# Mutational analysis of a nanobody designed against a bacterial cyclase

The target is a bacterial cyclase, or possibly one domain of it: MPFVVRIEHSVPSFEKWKQAFDGDPADRKGSGVRRYQILRPQDDPNYVMIDLEFDTAGDAERFLRALERIWSGAGKAFMHNARARVAARVEAKEL

The starting nanobody, numbered sequentially along its chain, is: DVQLVESGGGLVQAGGSLRLSCAASGFKYGLAVMYWGRQAPGKGREWVSGILIFLGLTAYASSVKGRFTISRDNAKNTLYLQMNNLKPEDTALYYCVKSTVPIGADGNVELDIDYWGQGTQVTVSS

Predicted starting complex, target first:
């Protein structure tokens, strides 16, 4: 059953953020991410919700711990209103 | 085993532009921030702009926001700082830093590791 790290945060410019996000797919793959999706609330277009999919809970938890460490240290200046959590995918269906 | 080499500094008139590069050699998997700092003569180090790689977040010191743009080319492992509308107070040694949080095989986060460049001088004349 895949595991998801769901990350939410504000961005000053979605377009500039998306360019920077797209610049490094190798580090995502090397960190264990198999698939991701990006969502924008329609009522807040400068906010993003990012689901990163991992094969195991351990991989997702390792990533979350590293993210929390960088947020509390070198990454602190970047993250306002940011949060992340590990979730298990309980169900995904096409109807 | 990561090394950072800055280039692109020089002498420029106020109002001018420069583009700094920070070429990284070597590689270490993990979450990372790359950033530019600067140090003016007789002053402490000042954080200028950074990028949280994996997530694509950028930030700027208030003194440079709107004038400087940070970007990265991962294929070249190079960080850039486009500096526009330069002012004499931007005169400094500019250096890049890569701060990493390696993800260990045992599930533990290793200690933060910082890699520093030697810097490139920017001098803005009035």

All structures and binding effects described here are computed predictions, not experimental measurements.

Trial 1. The nanobody receives two mutations, I to L at position 51 and I to V at position 103, and predicted affinity is essentially unchanged. Position 51, in CDR2, only grazes the target with either side chain. In CDR3, the shorter V103 exchanges target A66 for F63, apparently an even trade. The starting design remains the parent sequence.

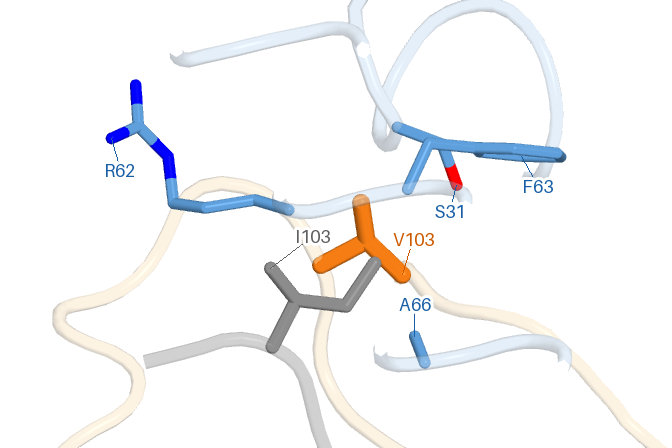
I to V at position 103 beside target S31, R62, F63 and A66, with the old side chain gray, the new one orange and target residues blue. Throughout, dashed lines are the polar contacts of just the one model drawn; the text follows the consensus of the predictions, so the two can differ.

Trial 2. With Y to L at position 29 and F to W at position 54, the nanobody is far less likely to bind, by the model. In the parent sequence, Y29 of CDR1 rests on target G30, while F54 of CDR2 fits against target D27, R28, V33, L52 and F63. Tryptophan may be too large there, but the variant has no reliable pose to confirm this. Both mutations are discarded.

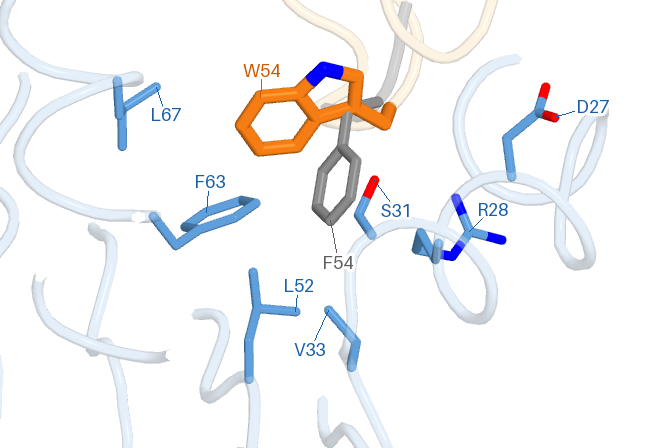
F to W at position 54, with target D27, R28, V33, L52 and F63.

Trial 3. L to P at position 52 and L to A at position 57 bring a steep fall in predicted affinity. These CDR2 leucines normally cover target I70 and F78, and target H9, W17, F78 and M79, respectively. The model cannot place the variant confidently; lost hydrophobic surface and a loop distorted by proline are both plausible causes. The parent sequence stands.

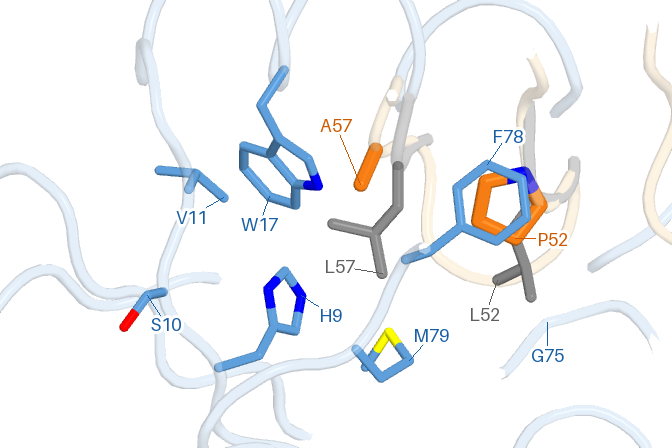
L to A at position 57 and L to P at position 52, overlaid on the earlier design's pose near target H9, W17, F78 and M79.

Trial 4. Y to D at position 29 and L to N at position 111 leave predicted affinity level. D29 gives up the contact with target G30, which suggests that the tyrosine is dispensable. In CDR3, N111 forms a hydrogen bond to target R69, which leucine only brushed, but there is no net gain and neither mutation is kept.

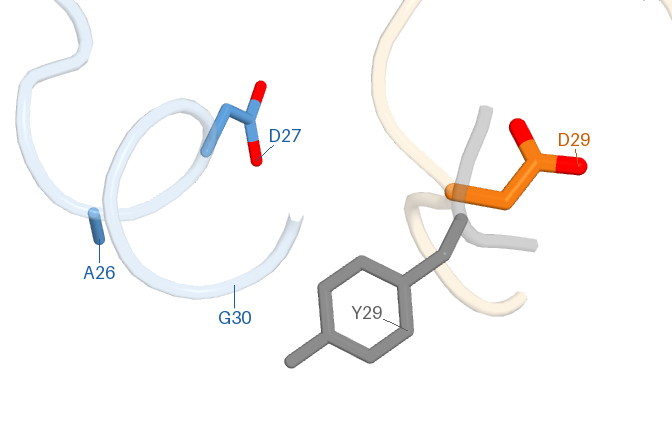
Y to D at position 29, with target A26, D27 and G30.

Trial 5. Predicted affinity falls after L to A at position 31 and G to Y at position 56. L31 of CDR1 spans a helical patch of target F63, A66, L67 and I70, of which alanine reaches only A66. In CDR2, Y56 adds packing on target A20, F21 and D24 and a hydrogen bond to D24, yet binder F54 loses its backbone hydrogen bond to target R28. The additions apparently fail to repay the losses, and the pair is dropped.

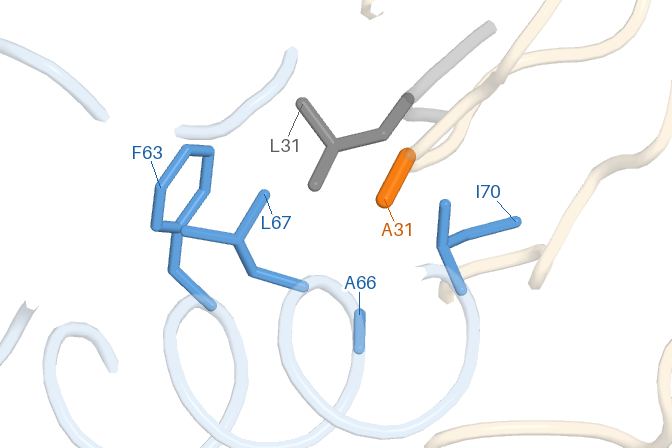
L to A at position 31, with target F63, A66, L67 and I70.

Trial 6. A to T at position 32 and I to L at position 53 raise predicted affinity. T32 has no stable contact, and L53 touches target D24 more lightly than isoleucine did. Binder L55, however, now packs against target I7 and L67, although binder R72 loses its salt bridge to D24. The benefit may be indirect, through the seating of CDR2. This variant becomes the parent sequence.

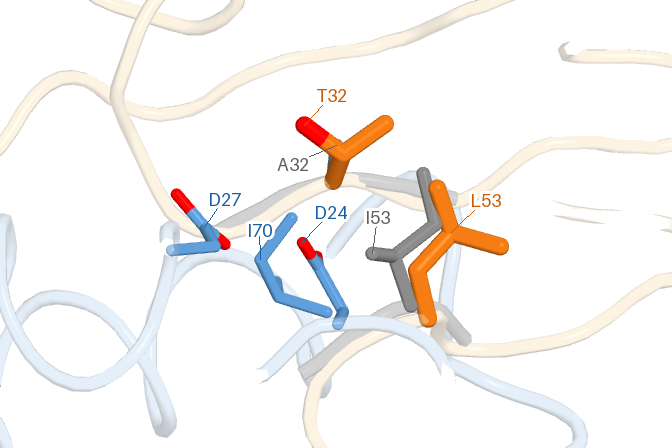
I to L at position 53 and A to T at position 32, with target D24, D27 and I70.

Trial 7. Combining L to Y at position 52 with G to E at position 56 makes binding much less likely, by the model. Y52 extends beyond target I70 to W71, F78 and M79, and E56 presses on target W17 and A20. Meanwhile binder L31 loses target F63, and binder F54 its hydrogen bond to target R28. The added bulk probably displaces the loops, and it puts a charge against nonpolar residues. Neither mutation is retained.

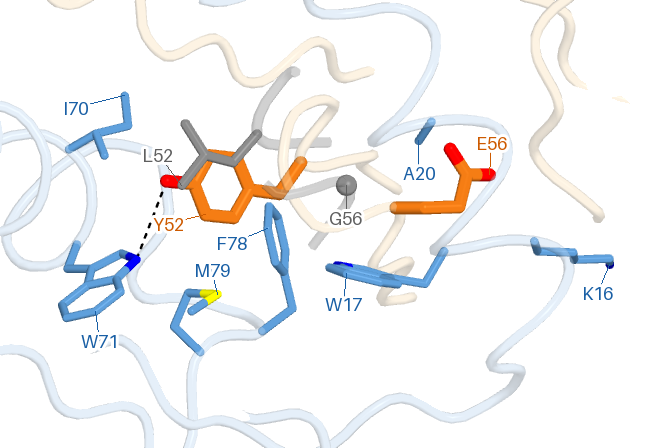
L to Y at position 52 and G to E at position 56, with target W17, A20, I70, W71, F78 and M79.

Trial 8. L to I at position 31 and L to P at position 57 have little effect on predicted affinity. I31 covers the same helical patch as leucine, while P57 keeps target H9 and F78 and adds W17. Both replacements seem to preserve the necessary nonpolar surface. The parent sequence is unchanged.

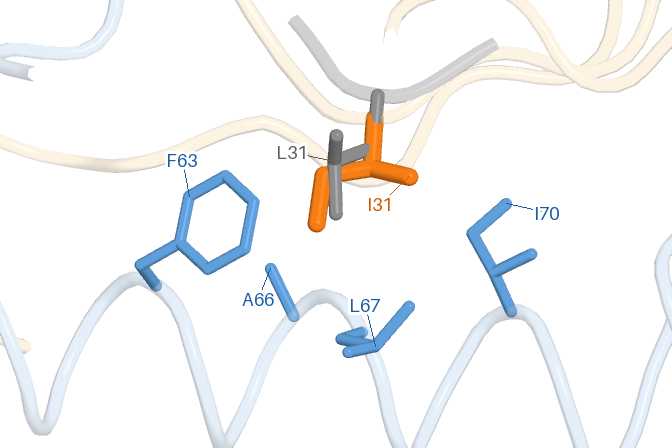
L to I at position 31, with target F63, A66, L67 and I70.

Trial 9. The mutations L to I at position 55 and I to W at position 103 lower predicted affinity. I55 keeps target I7 and the backbone hydrogen bond to target W17, but exchanges L67 for I50. W103 trades target A66 for R62. Branching near the backbone at 55 or bulk at 103 could be responsible, and both are set aside.

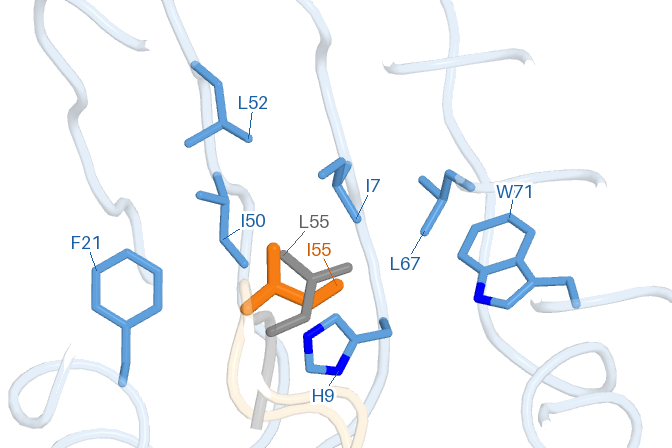
L to I at position 55, with target I7, H9, I50 and L67.

Trial 10. After L to V at position 52 and T to S at position 58, the design is less likely to bind, by the model. V52 contacts target F78 instead of I70, and S58 loses a marginal touch on F78. Binder L55 and L57 also release target L67 and F78, respectively, suggesting that smaller side chains here loosen CDR2 as a whole. The parent sequence is retained.

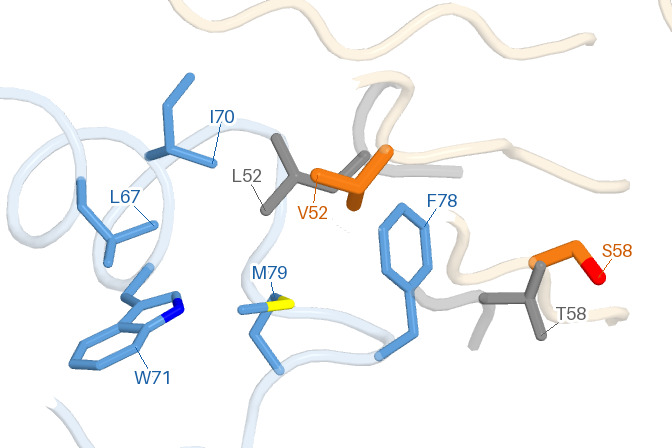
L to V at position 52 and T to S at position 58, with target L67, I70 and F78.

Trial 11. G to H at position 30 and L to N at position 55 cause predicted affinity to fall sharply. Binder H30 only skims the target. N55 gains a hydrogen bond to target H9 but abandons I7 and L67. Placing an amide in this hydrophobic recess is the likelier cost, since shedding its water is expensive. The variant is discarded.

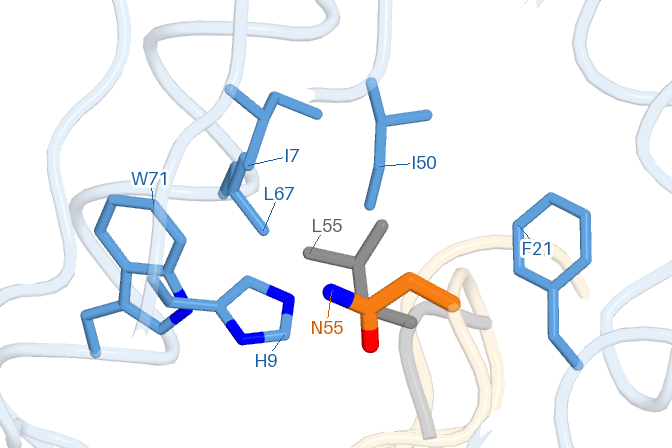
L to N at position 55, with target I7, H9 and L67.

Trial 12. With L to I at position 53 and L to M at position 55, predicted affinity holds steady. The restored I53 stays in light contact with the target. M55 reproduces leucine's packing on target I7 and L67 and its backbone bond to W17, so a flexible hydrophobic chain appears acceptable. The parent sequence stays in place.

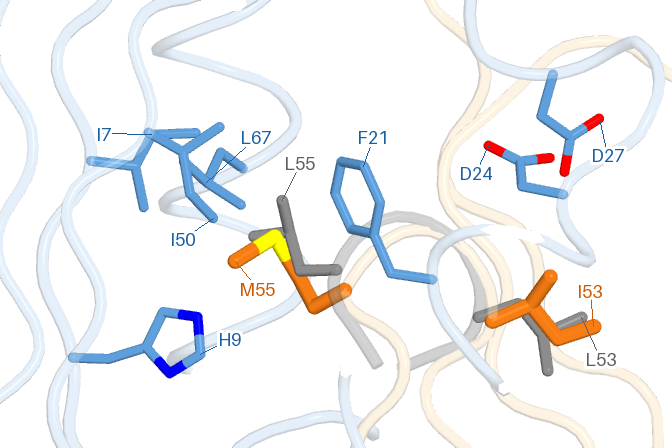
L to M at position 55 and L to I at position 53, with target I7, D24, D27 and L67.

Trial 13. Predicted affinity rises with F to A at position 54 and L to M at position 57. A54 gives up the ring's packing, including target L52 and F63, but preserves the backbone hydrogen bond to target R28. M57 keeps target H9 and F78 and reaches W71, and the salt bridge from binder R72 to target D24 returns. Relief of crowding or methionine's reach could explain the gain. Both mutations enter the parent sequence.

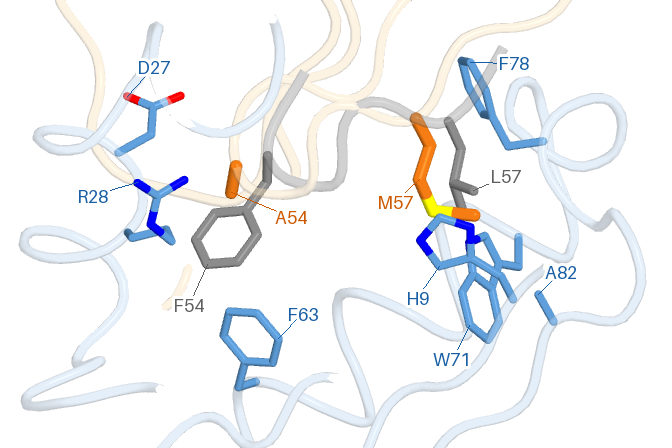
F to A at position 54 and L to M at position 57, with target H9, R28, F63, W71 and F78.

Trial 14. I to V at position 103 and A to D at position 105 leave the design about as likely to bind, by the model. V103 retains target S31, F63 and A66 and adds R62. D105 approaches R62 without forming a salt bridge, which may be why its charge brings no evident benefit. Neither is adopted.

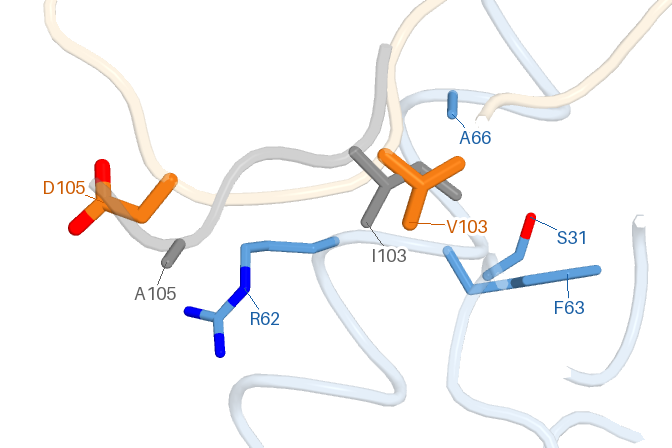
I to V at position 103 and A to D at position 105, with target S31, R62, F63 and A66.

Trial 15. P to T at position 102, paired with I to V at position 103, raises predicted affinity. Position 102 makes no lasting contact before or after. V103 shifts from target S31 and F63 toward R62 and R65, keeping A66, and binder V109 gains packing on target R69. Since valine brought no gain in earlier pairings, removing proline may let CDR3 settle differently along this helix. The pair is carried into the parent sequence.

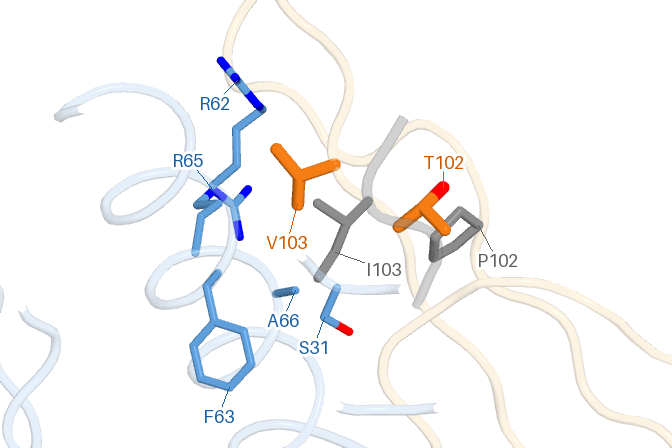
I to V at position 103 and P to T at position 102, with target R62, R65 and A66.

Trial 16. L to P at position 31 and L to I at position 55 make the nanobody far less likely to bind, by the model. P31 loses target L67 and I70, and I55 again fails to reach L67. A new hydrogen bond from binder T32 to target D27 apparently cannot offset the weakened hydrophobic core. The parent sequence is kept.

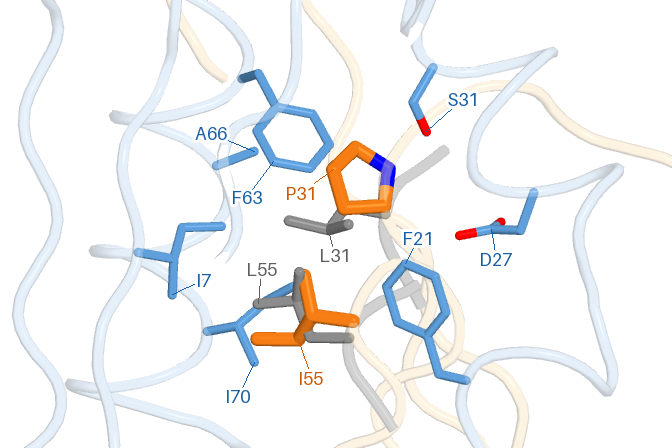
L to I at position 55 and L to P at position 31, with target I7, F63, A66 and I70.

Trial 17. Predicted affinity scarcely moves with L to I at position 31 and G to D at position 104. I31 again matches leucine's contacts. D104, like the glycine, only grazes target R62, so the opposite charges seem not to pair usefully. The mutations are not carried forward.

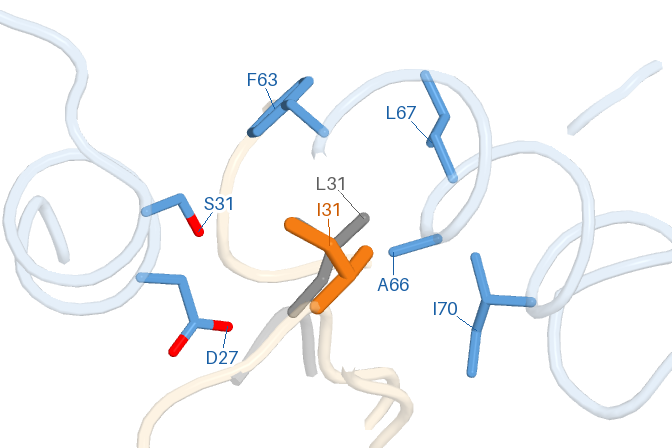
L to I at position 31, with target F63, A66, L67 and I70.

Trial 18. When L to I at position 31 accompanies V to A at position 33, predicted affinity falls. I31 keeps its patch, but A33 of CDR1 holds only target I70 and loses F78. Because I31 was tolerated on this same parent sequence, the shortened side chain at 33 is the probable cause. The variant is dropped.

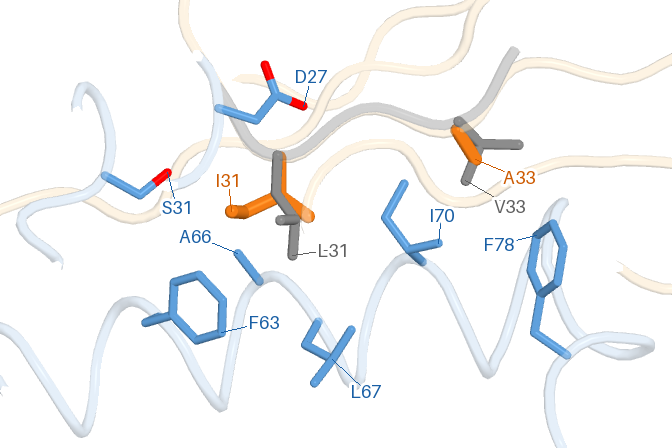
L to I at position 31 and V to A at position 33, with target F63, L67, I70 and F78.

Trial 19. A to E at position 54 and G to S at position 56 lower predicted affinity. E54 contacts target A26 and F63 but loses D27 and the backbone bond to R28. S56 packs on target A20 and hydrogen-bonds to the backbone of F21, while binder L53 and N74 release target D24 and G23. The larger side chains may push the turn out of position, and neither is kept.

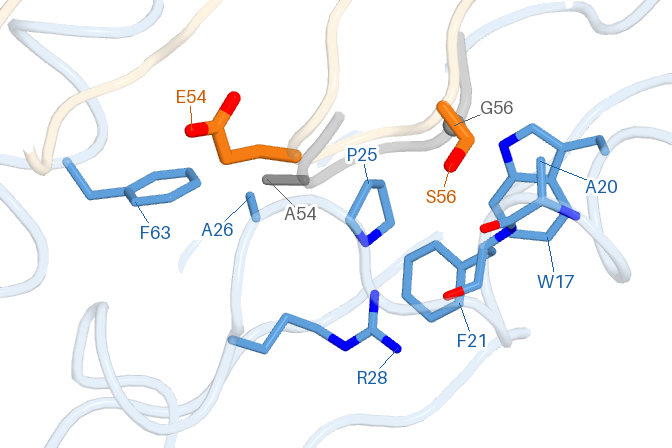
A to E at position 54 and G to S at position 56, with target A20, F21, A26, R28 and F63.

The best design is that of trial 15, with T32, L53, A54, M57, T102 and V103. It has a confidently modelled interface and much higher predicted affinity than the starting nanobody.

Its sequence is: DVQLVESGGGLVQAGGSLRLSCAASGFKYGLTVMYWGRQAPGKGREWVSGILLALGMTAYASSVKGRFTISRDNAKNTLYLQMNNLKPEDTALYYCVKSTVTVGADGNVELDIDYWGQGTQVTVSS

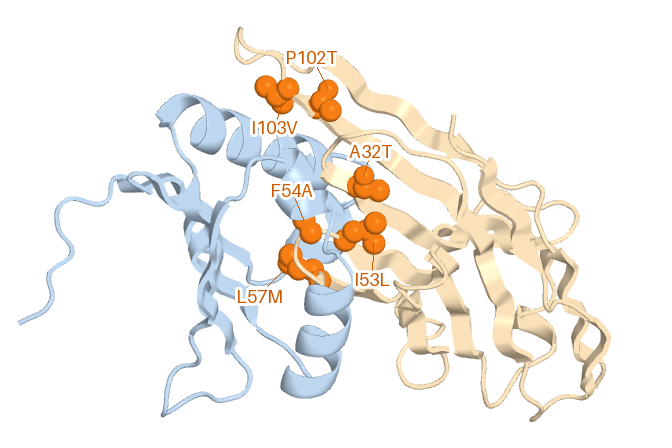
The final complex, with the target pale blue, the nanobody pale orange and side chains that differ from the start as orange spheres.

For this target, the predictions favor closely fitted hydrophobic side chains, although paired mutations make each individual preference an inference. In CDR1, leucine or isoleucine at 31 covers target F63, A66, L67 and I70, and valine at 33 bridges I70 and F78. In CDR2, the model prefers leucine at 52 against I70 and F78, leucine or methionine at 55 against I7 and L67, and methionine at 57 against H9 and F78, where leucine and proline also serve. Alanine at 54 and glycine at 56 suit the turn whose backbone hydrogen-bonds to target R28 and W17. In CDR3, V101, V103 and V109 lie along the target helix from R62 to I70, with T102 beside them and D112 forming a salt bridge to target R69.

The predictions argue against shrinking the side chains at 31, 33 or 52, against tyrosine at 52 and tryptophan at 54 or 103, and against glutamate at 54, isoleucine or asparagine at 55, or a side chain at 56. Extra peripheral charges and hydrogen bonds bring no evident gain in predicted affinity, so keeping the hydrophobic core well seated comes first.